# Side-chain replacements in a nanobody directed at a staphylococcal DUF1433 protein

A surface that mixes nonpolar and acidic groups asks two things of a binder: to cover the nonpolar patches closely, and to supply partners for the polar atoms that lose water in the process. The site considered here, on a DUF1433 domain-containing protein from Staphylococcus epidermidis, poses this problem with strands bearing aromatic and aliphatic side chains next to a helix and loops rich in carboxylates. All structures and binding effects described here are computed, not measured.

Target sequence: MKRKSQKQNIMMNKKKITLFLKYNMKDFRGIKFTEHKRNQMGNFVFKGYVNDDKNKNFTATAYHDDDYQFEGTIGWSEGLSELEKVDLKSVSEIKKEEKNKKDEN

Starting nanobody (VHH) sequence: QVQLQESGGGLVQAGGSLRLSCAASGRTSSIKLMGWFRQAPGKEREFVAAVSLSRGKTYYADSVKGRFTISRDNAKNTVFLQMNSLKPEDTAVYYCAGSGLYGPLRYGDLYDYWGKGTQVTVSS

Backbone model:
């Protein structure tokens, strides 16, 4: 199996984290990533904030054992928690729902 | 400075139920979310469920959705895990954990406080 480059993994994960927050947060208007790094376990860790408000910040992890793909391992500040929707969905659930809507249209 | 004490583990037949409790003591004001992880022999520790102490929002692993329910008391220093329709694959040591963050905190490194664990054994 062909390995993805670190740059490709960072870009793909930023897209997935953005999709996750866009779908699961009320009033999502934008995202800024402030930091990404690999921890000692080899996982990618991403930090940032939403809606141009640093009090609405998050920390997300993409596991190397999951081909470095963010699915929903994320935590956030109290400011961001105020925007949570009632029923949060994983990246896989969101993509399945988006595919189903396209197939119907 | 924060202690977490689990209780309620034991042996149960498949299809049965158990209720786990976790009491937090000490300087608990920093804890925003409490939850449960489990570790079966030979497997990595995995997320089970969590609840926000201030907001009551709950989060579940897909493998337990519909079978397990996490809840909190009104004082926000005790959480419960009601485990229904138990399966042999639910056999594990269950650990209570606490974090100063909100969200579906599925990764254990995001938790600051851990209990010693309680054994749950589900016989076939």
């Amino acid at each position: 199996m062909k390995r993805k480059s670190q740059k490709q993994n960072i870009m793909m994960n930023k897209k997935k984290i953005t999709l996750f927050l866009k779908y699961n947060m009320k009033d999502f208007r934008g995202i800024k990533f402030t930091e990404h790094k690999r921890n000692q376990m080899g996982n990618f860790v991403f930090k940032g904030y939403v809606n141009d408000d640093k009090n609405k910040n998050f920390t997300a992890t993409a596991y190397h054992d999951d081909d470095y793909q963010f699915e929903g391992t994320i935590g956030w500040s109290e400011g961001l928690s105020e925007l949570e929707k009632v029923d949060l969905k994983s990246v896989s659930e969101i993509k399945k729902e988006e595919k189903n809507k396209k197939d119907e249209n | 400075q924060v202690q977490l004490q689990e209780s309620g583990g034991g042996l149960v037949q498949a299809g049965g139920s158990l209720r786990l409790s976790c009491a937090a003591s000490g300087r608990t004001s920093s804890i925003k979310l409490m939850g449960w992880f489990r570790q079966a022999p030979g497997k990595e520790r995995e997320f089970v469920a969590a609840v926000s102490l201030s907001r009551g929002k709950t989060y579940y692993a897909d493998s337990v959705k519909g079978r397990f329910t996490i809840s909190r008391d009104n004082a926000k220093n005790t959480v419960f895990l009601q485990m229904n329709s138990l399966k042999p694959e639910d056999t594990a040591v269950y650990y209570c954990a606490g974090s100063g963050l909100y969200g579906p905190l599925r990764y254990g490194d995001l938790y600051d406080y851990w209990g010693k664990g309680t054994q749950v054994t589900v016989s076939s």

Numbering runs sequentially along each chain and follows no antibody scheme. In the starting model, the binder's CDR3 lies against target I74 and W76 and reaches Y63, while its CDR2 meets target S81 and the loop from E84 to L88. Each candidate is made from, and compared with, the current lead, which is initially the starting design. Replacements always refer to the binder.

## 1. Y to I at position 102

The variant with Y to I at position 102 shows improved predicted binding. Both residues at this CDR3 site form a backbone hydrogen bond with target W76 and pack against W76, E78 and S81. Isoleucine gives up the contact with target S77, while binder S54 gains a hydrogen bond to target E78 and binder L101 settles against target G75. A compact, β-branched residue may favor the extended backbone needed for pairing with a strand. This candidate becomes the current lead.

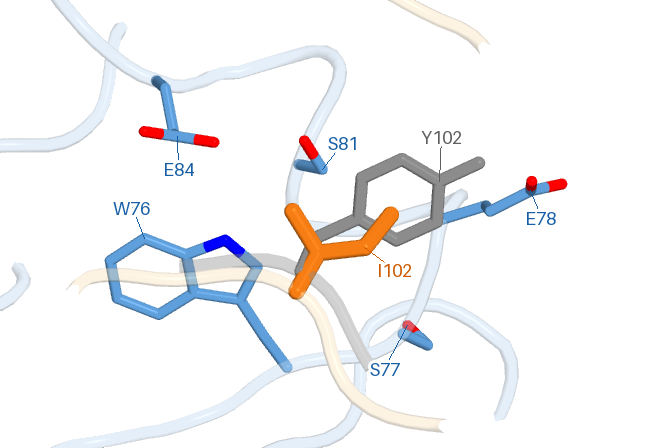
Y to I at position 102 beside target W76, E78 and S81, with the old side chain in gray, the new one in orange and target residues in blue. In every panel, a dashed line is a polar contact in that particular model; the text follows the consensus of the predictions, so the two can differ.

## 2. P to K at position 104

For P to K at position 104, the prediction is weaker binding. The CDR3 proline rests on target I74, W76 and L88, whereas lysine makes no stable contact. Binder K57 gains packing on target E84, but binder R55 loses its packing on target S81. A flexible, charged side chain is probably a poor match for this nonpolar patch, and proline is retained.

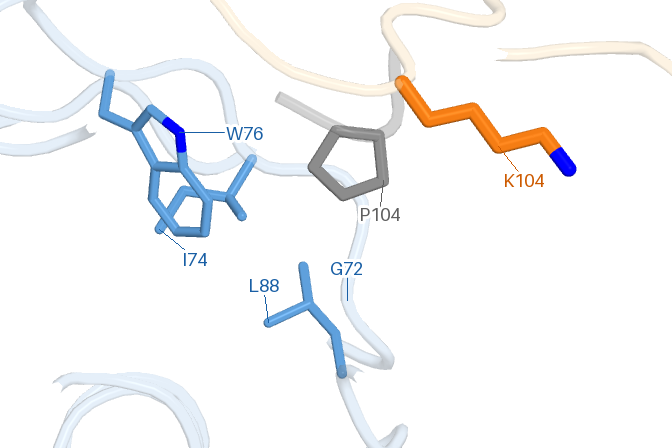
P to K at position 104, with target I74, W76 and L88.

## 3. G to Y at position 103

With G to Y at position 103, the binder likely ranks far below the current lead. This CDR3 glycine only grazes target I74 and W76, and the variant yields no reliable model of the complex. Light contact need not mean free space: the loop may pass too close to the target to admit a ring, or may need a backbone conformation that favors glycine.

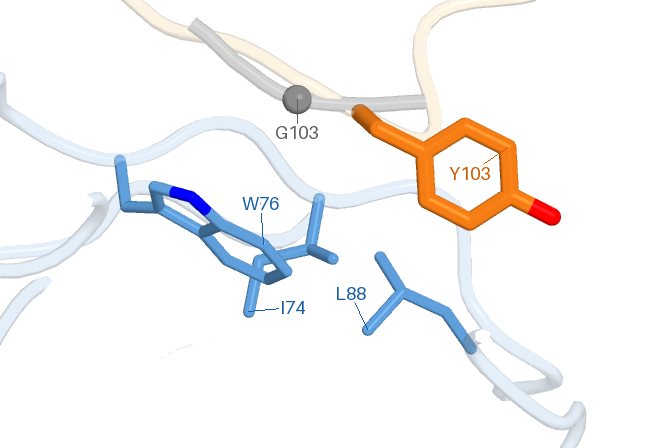
G to Y at position 103, with target I74, W76 and L88.

## 4. S to H at position 54 and L to N at position 101

Following S to H at position 54 and L to N at position 101, the binder is expected to bind far less tightly, and it cannot be placed with confidence. In the current lead, S54 in CDR2 hydrogen-bonds to target E78, and L101 in CDR3 packs on target G75 and W76. Histidine could disturb the former and asparagine the latter, but their effects cannot be separated.

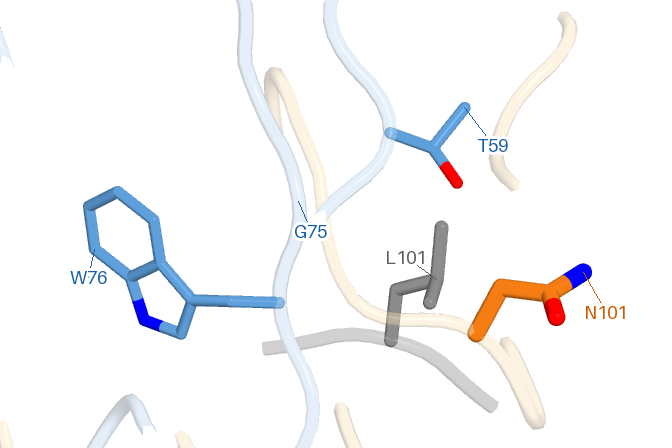
L to N at position 101, laid onto the earlier pose, with target T59, G75 and W76.

## 5. D to L at position 109

The variant with D to L at position 109 shows greatly reduced predicted binding and no dependable pose. The CDR3 aspartate packs against target Y63 and hydrogen-bonds to it. Leucine is similar in shape but cannot accept a hydrogen bond, which suggests that this polar contact matters, although aspartate may also support the loop's own conformation.

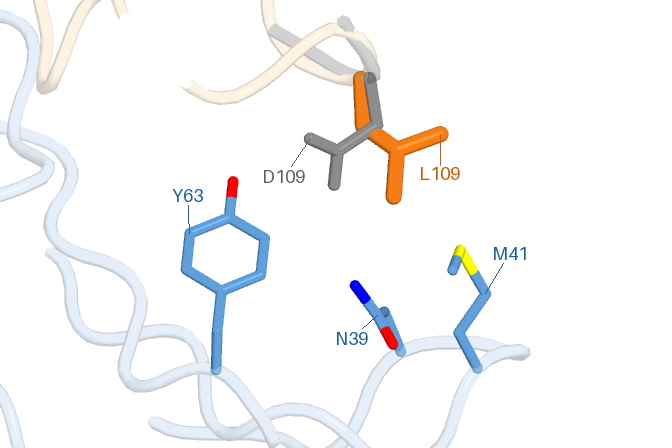
D to L at position 109, laid onto the earlier pose, with target N39, M41 and Y63.

## 6. L to M at position 101 and I to F at position 102

The pairing of L to M at position 101 with I to F at position 102 is modelled as binding less well. Methionine keeps target G75 but loses W76, while phenylalanine preserves the backbone bond to W76 and touches target S77, as tyrosine does.

The pose shifts. Binder S52 and R55 gain a hydrogen bond and a salt bridge, respectively, to target E78, but R55 leaves target S81 and binder K57 loses its bond to the backbone of target K85. The new contacts apparently fail to offset these losses, and the pair is not kept.

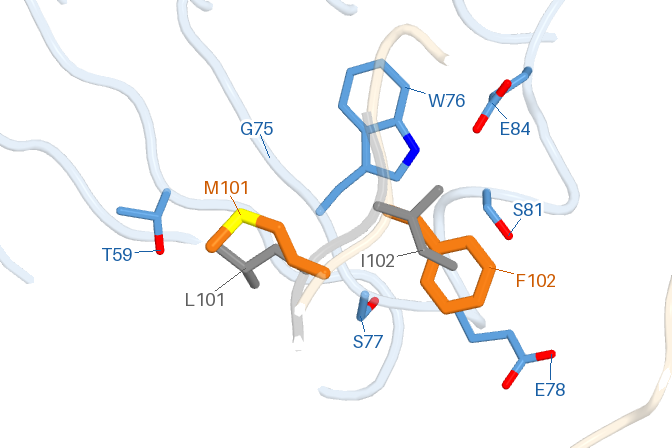
L to M at position 101 and I to F at position 102, with target G75, W76, S77, E78 and S81.

## 7. Y to W at positions 59 and 107

With Y to W at both position 59 and position 107, the binder is predicted to rank well below the current lead, with no credible pose. Binder Y59 in CDR2 hydrogen-bonds to target E84 and packs on L88, while binder Y107 in CDR3 lies against target Y63 and T73. Tryptophan removes the hydroxyl and adds bulk, so either site could be responsible.

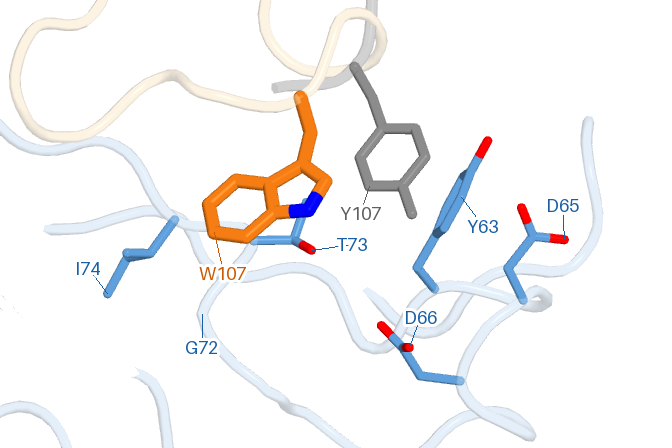
Y to W at position 107, with target Y63, G72, T73 and I74.

## 8. R to Y at position 55 and L to N at position 101

Following R to Y at position 55 and L to N at position 101, predicted binding falls sharply and no reliable complex emerges. Binder R55 in CDR2 hydrogen-bonds to the backbone of target S81 and packs on S81 and E82. Tyrosine removes a positive charge beside this acidic helix, while asparagine again replaces the leucine covering target G75 and W76. Neither effect is isolated.

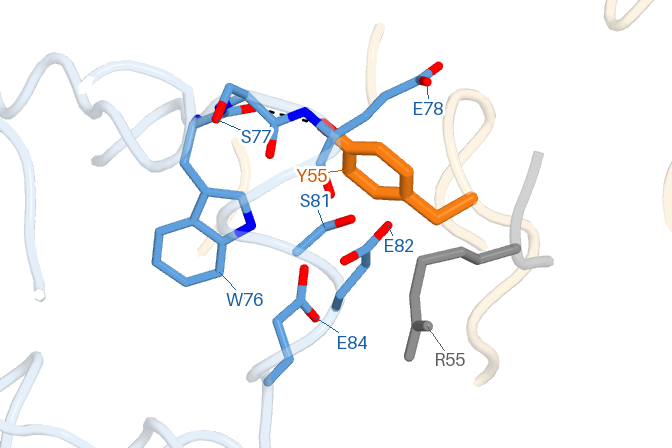
R to Y at position 55, with target E78, S81, E82 and E84.

## 9. R to Y at position 55 and L to I at position 110

The variant with R to Y at position 55 and L to I at position 110 shows much weaker predicted binding, again without a trustworthy pose. Binder L110 in CDR3 only brushes target T61, Y63 and T73. The arginine replacement, shared with the previous candidate, is the more plausible cause, though branching at position 110 could also alter the loop.

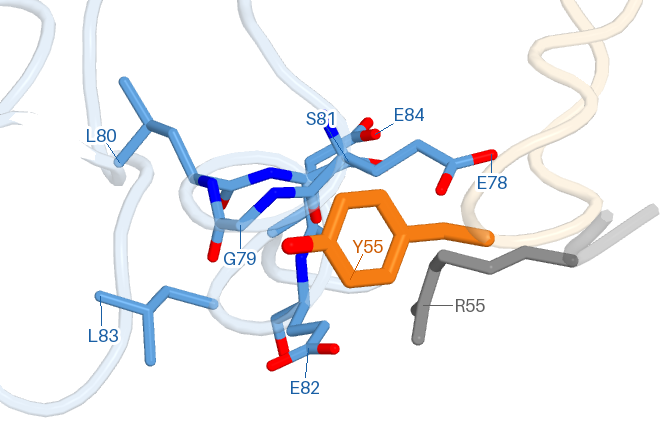
R to Y at position 55, laid onto the earlier pose, with target E78, S81, E82 and E84.

## 10. L to W at position 101

For L to W at position 101, the prediction is stronger binding. Tryptophan keeps the contacts with target G75 and W76 and extends to F58 and T59. Because target G75 has no side chain, there is plausibly room for a broad ring to lie across the strands. Binder K57 gains packing on target E84, while binder R55 loses its bond to the backbone of target S81. This candidate becomes the current lead.

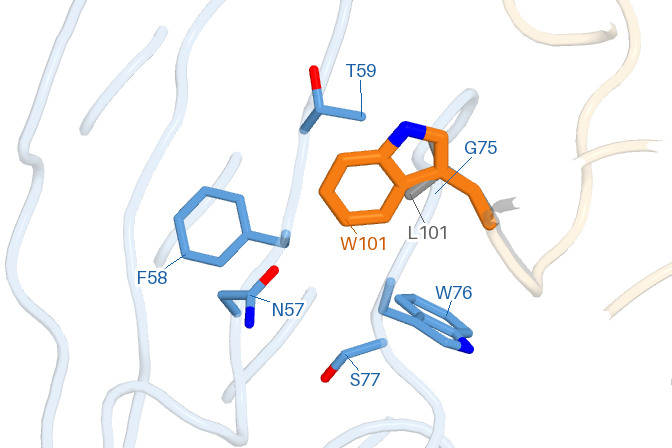
L to W at position 101, with target F58, T59, G75 and W76.

## 11. L to A at position 105 and Y to F at position 107

With L to A at position 105 and Y to F at position 107, the binder likely ranks below the current lead. The CDR3 leucine skims target I74 and G75, and alanine makes no lasting contact. The pose shifts, and the ring at position 107 leaves target Y63 and T73 for F20, G72, K89 and S90.

Binder R55 and K57 form salt bridges with target E78 and E84, respectively, but K57 loses its bonds to the backbone of target K85 and V86. As in candidate 6, added ion pairing does not seem to compensate for a displaced interface.

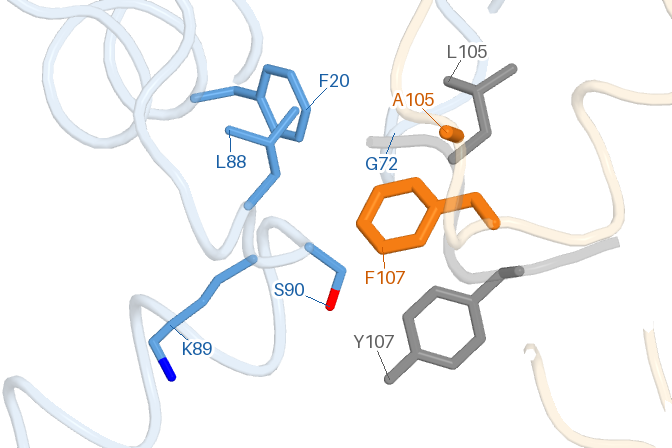
L to A at position 105 and Y to F at position 107, with the old binder laid onto the new pose beside target F20, G72, K89 and S90.

## 12. R to K at position 106

Following R to K at position 106, the binder is expected to bind about as tightly as the current lead. Both side chains at this CDR3 site are positive and make only marginal contact with target T73, so the exchange appears to alter little. Arginine stays.

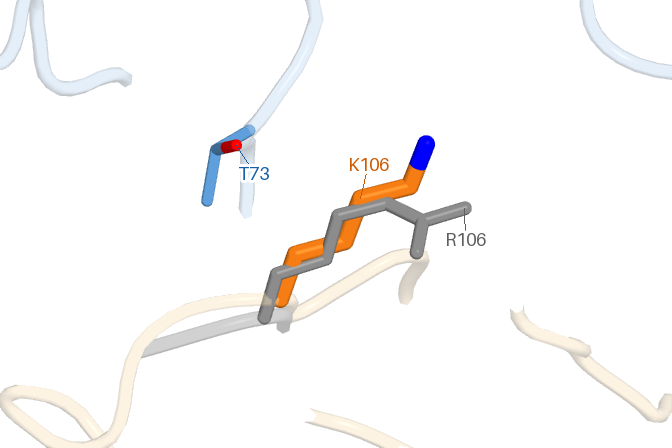
R to K at position 106, with target T73.

## 13. G to L at position 103

The variant with G to L at position 103 shows a large drop in predicted binding and cannot be positioned reliably. Leucine would suit the nonpolar character of target I74 and W76, yet it fares as poorly as tyrosine. Space or backbone geometry therefore seems more limiting than polarity.

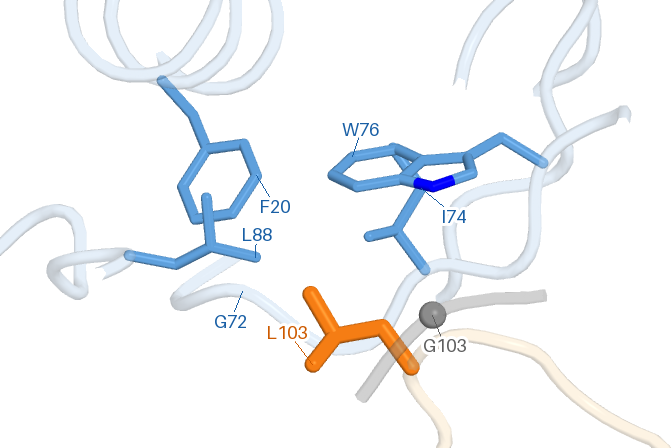
G to L at position 103, with target I74, W76 and L88.

## 14. Y to N at position 59 and I to L at position 102

The combination of Y to N at position 59 and I to L at position 102 is modelled as binding far worse, with no convincing pose. Asparagine is probably too short to reproduce the tyrosine's hydrogen bond to target E84 and its packing on L88. Leucine removes β-branching from the residue paired with target W76. Either change may contribute.

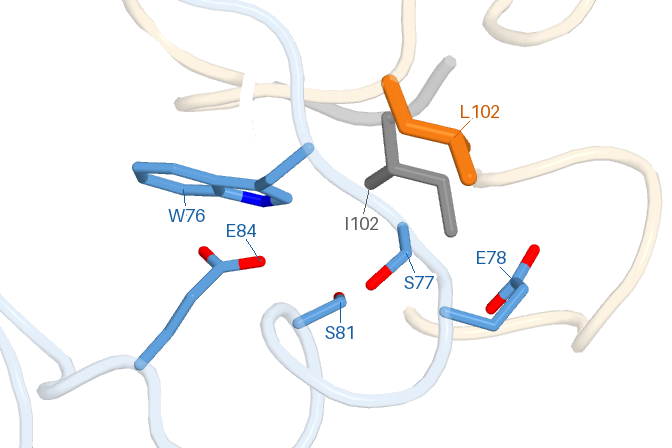
I to L at position 102, with target W76, E78 and S81.

## 15. G to H at position 103

With G to H at position 103, the binder likely ranks far below the current lead, and its placement is again uncertain. Aromatic, aliphatic and polar side chains thus all give the same result beside target I74 and W76, consistent with a need for glycine's small size or conformational freedom.

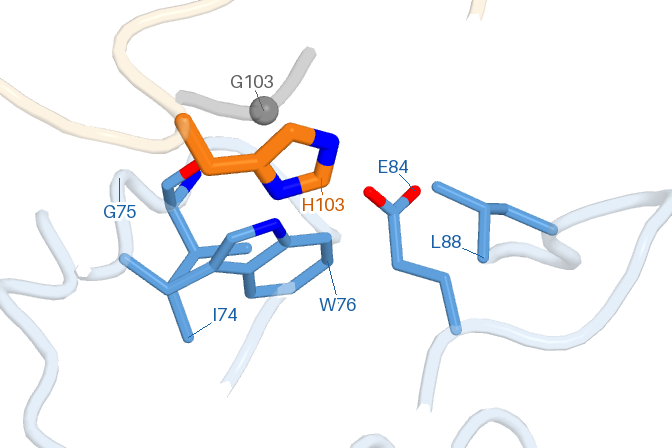
G to H at position 103, laid onto the earlier pose, with target I74, G75 and W76.

## 16. K to R at position 57 and P to I at position 104

Following K to R at position 57 and P to I at position 104, the binder is predicted to bind more tightly. Arginine in CDR2 keeps the hydrogen bonds to the backbone of target K85 and V86 and forms a salt bridge with E84, as suits a guanidinium group with several donors.

Isoleucine retains only target L88 from the proline's contacts, but binder R106 now packs on target E71, hydrogen-bonds to its backbone and pairs backbone to backbone with G72. Removing proline may let CDR3 adjust, although neither replacement can be credited alone. Both pass into the current lead.

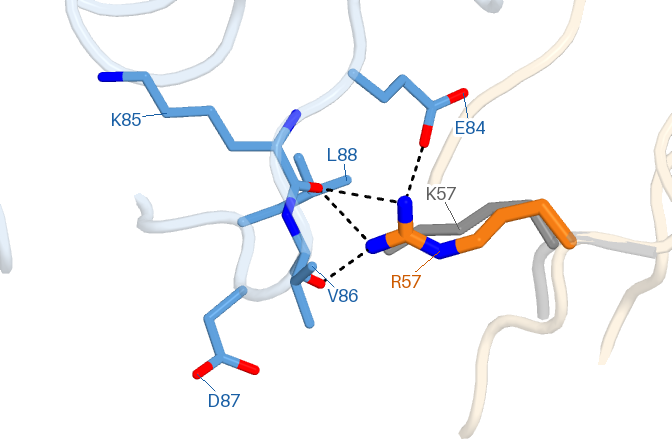
K to R at position 57, with target E84, K85 and V86.

## 17. W to Q at position 101

The variant with W to Q at position 101 shows essentially unchanged predicted binding. Tryptophan here covers target N57, F58, T59, G75 and W76, whereas glutamine hardly reaches G75. The contacts do not explain this tolerance; the rest of the interface may now depend less on the ring. Tryptophan is retained.

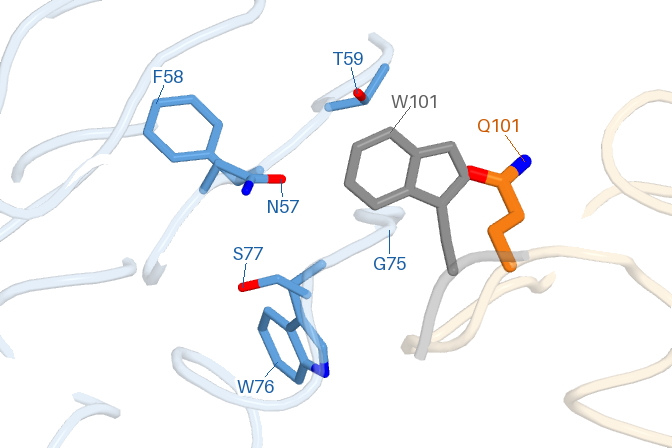
W to Q at position 101, with target N57, F58, T59, G75 and W76.

## 18. R to E at position 57 and W to Y at position 101

For R to E at position 57 together with W to Y at position 101, the prediction is far weaker binding, without a reliable pose. Glutamate would face the like charge of target E84 and has no side-chain donor for the backbone of K85 and V86. Since position 101 tolerates glutamine, charge reversal is the likelier cause, though tyrosine is not tested alone.

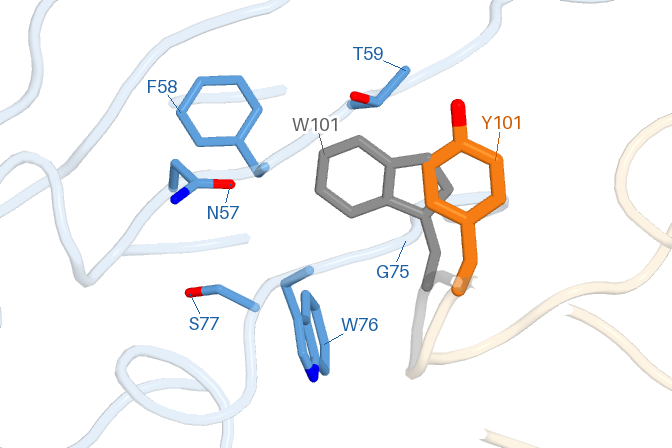
W to Y at position 101, with target N57, F58, T59, G75 and W76.

## 19. R to S at position 55 and L to F at position 105

With R to S at position 55 and L to F at position 105, the binder likely ranks far below the current lead. Serine loses the arginine's packing on target S81 and E82, while phenylalanine turns a glancing contact with target I74 into firm packing. Binder S54 gains packing on target E78, and binder R106 trades its hydrogen bonds to the backbone of target E71 and G72 for a salt bridge with D66. The penalty could arise at the helix, in CDR3 or both, and the pair is not kept.

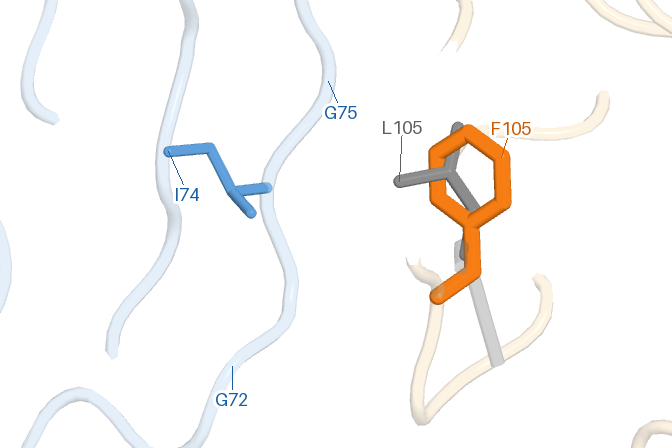
L to F at position 105, with target G72, I74 and G75.

## What the predictions favor at this site

The best design overall is candidate 16, which carries K to R at position 57, L to W at position 101, Y to I at position 102 and P to I at position 104. It is predicted to bind far better than the starting design, with a confidently modelled interface.

Final sequence: QVQLQESGGGLVQAGGSLRLSCAASGRTSSIKLMGWFRQAPGKEREFVAAVSLSRGRTYYADSVKGRFTISRDNAKNTVFLQMNSLKPEDTAVYYCAGSGWIGILRYGDLYDYWGKGTQVTVSS

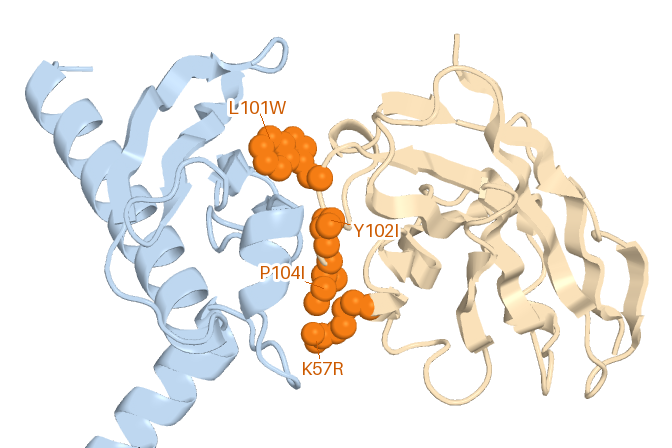
The final complex, with the target in pale blue, the binder in pale orange and side chains that differ from the start as orange spheres.

In CDR3, the predictions favor isoleucine at position 102, backbone-paired with target W76, followed by glycine at 103 and a nonpolar residue at 104 against target L88. Tryptophan at 101 improves on leucine, although glutamine does about as well in the final background. Binder R106 contributes backbone pairing with target G72, and binder Y107 and D109 hold target Y63, the aspartate through a hydrogen bond.

Along the acidic helix and loop, the models favor positive charges and hydrogen-bond donors. Binder K32 in CDR1 and S54 meet target E78, binder R55 lies on target S81 and E82, and binder R57 and Y59 converge on target E84, with R57 also bonding to the backbone of target K85 and V86. The evidence for these CDR2 positions comes only from paired replacements.

The predictions most clearly disfavor bulk at binder position 103, lysine at 104 and leucine in place of aspartate at 109. Less directly, they argue against an acid at 57, loss of arginine at 55 or tyrosine at 59, and changes that gain salt bridges at the expense of hydrogen bonds to the target's backbone.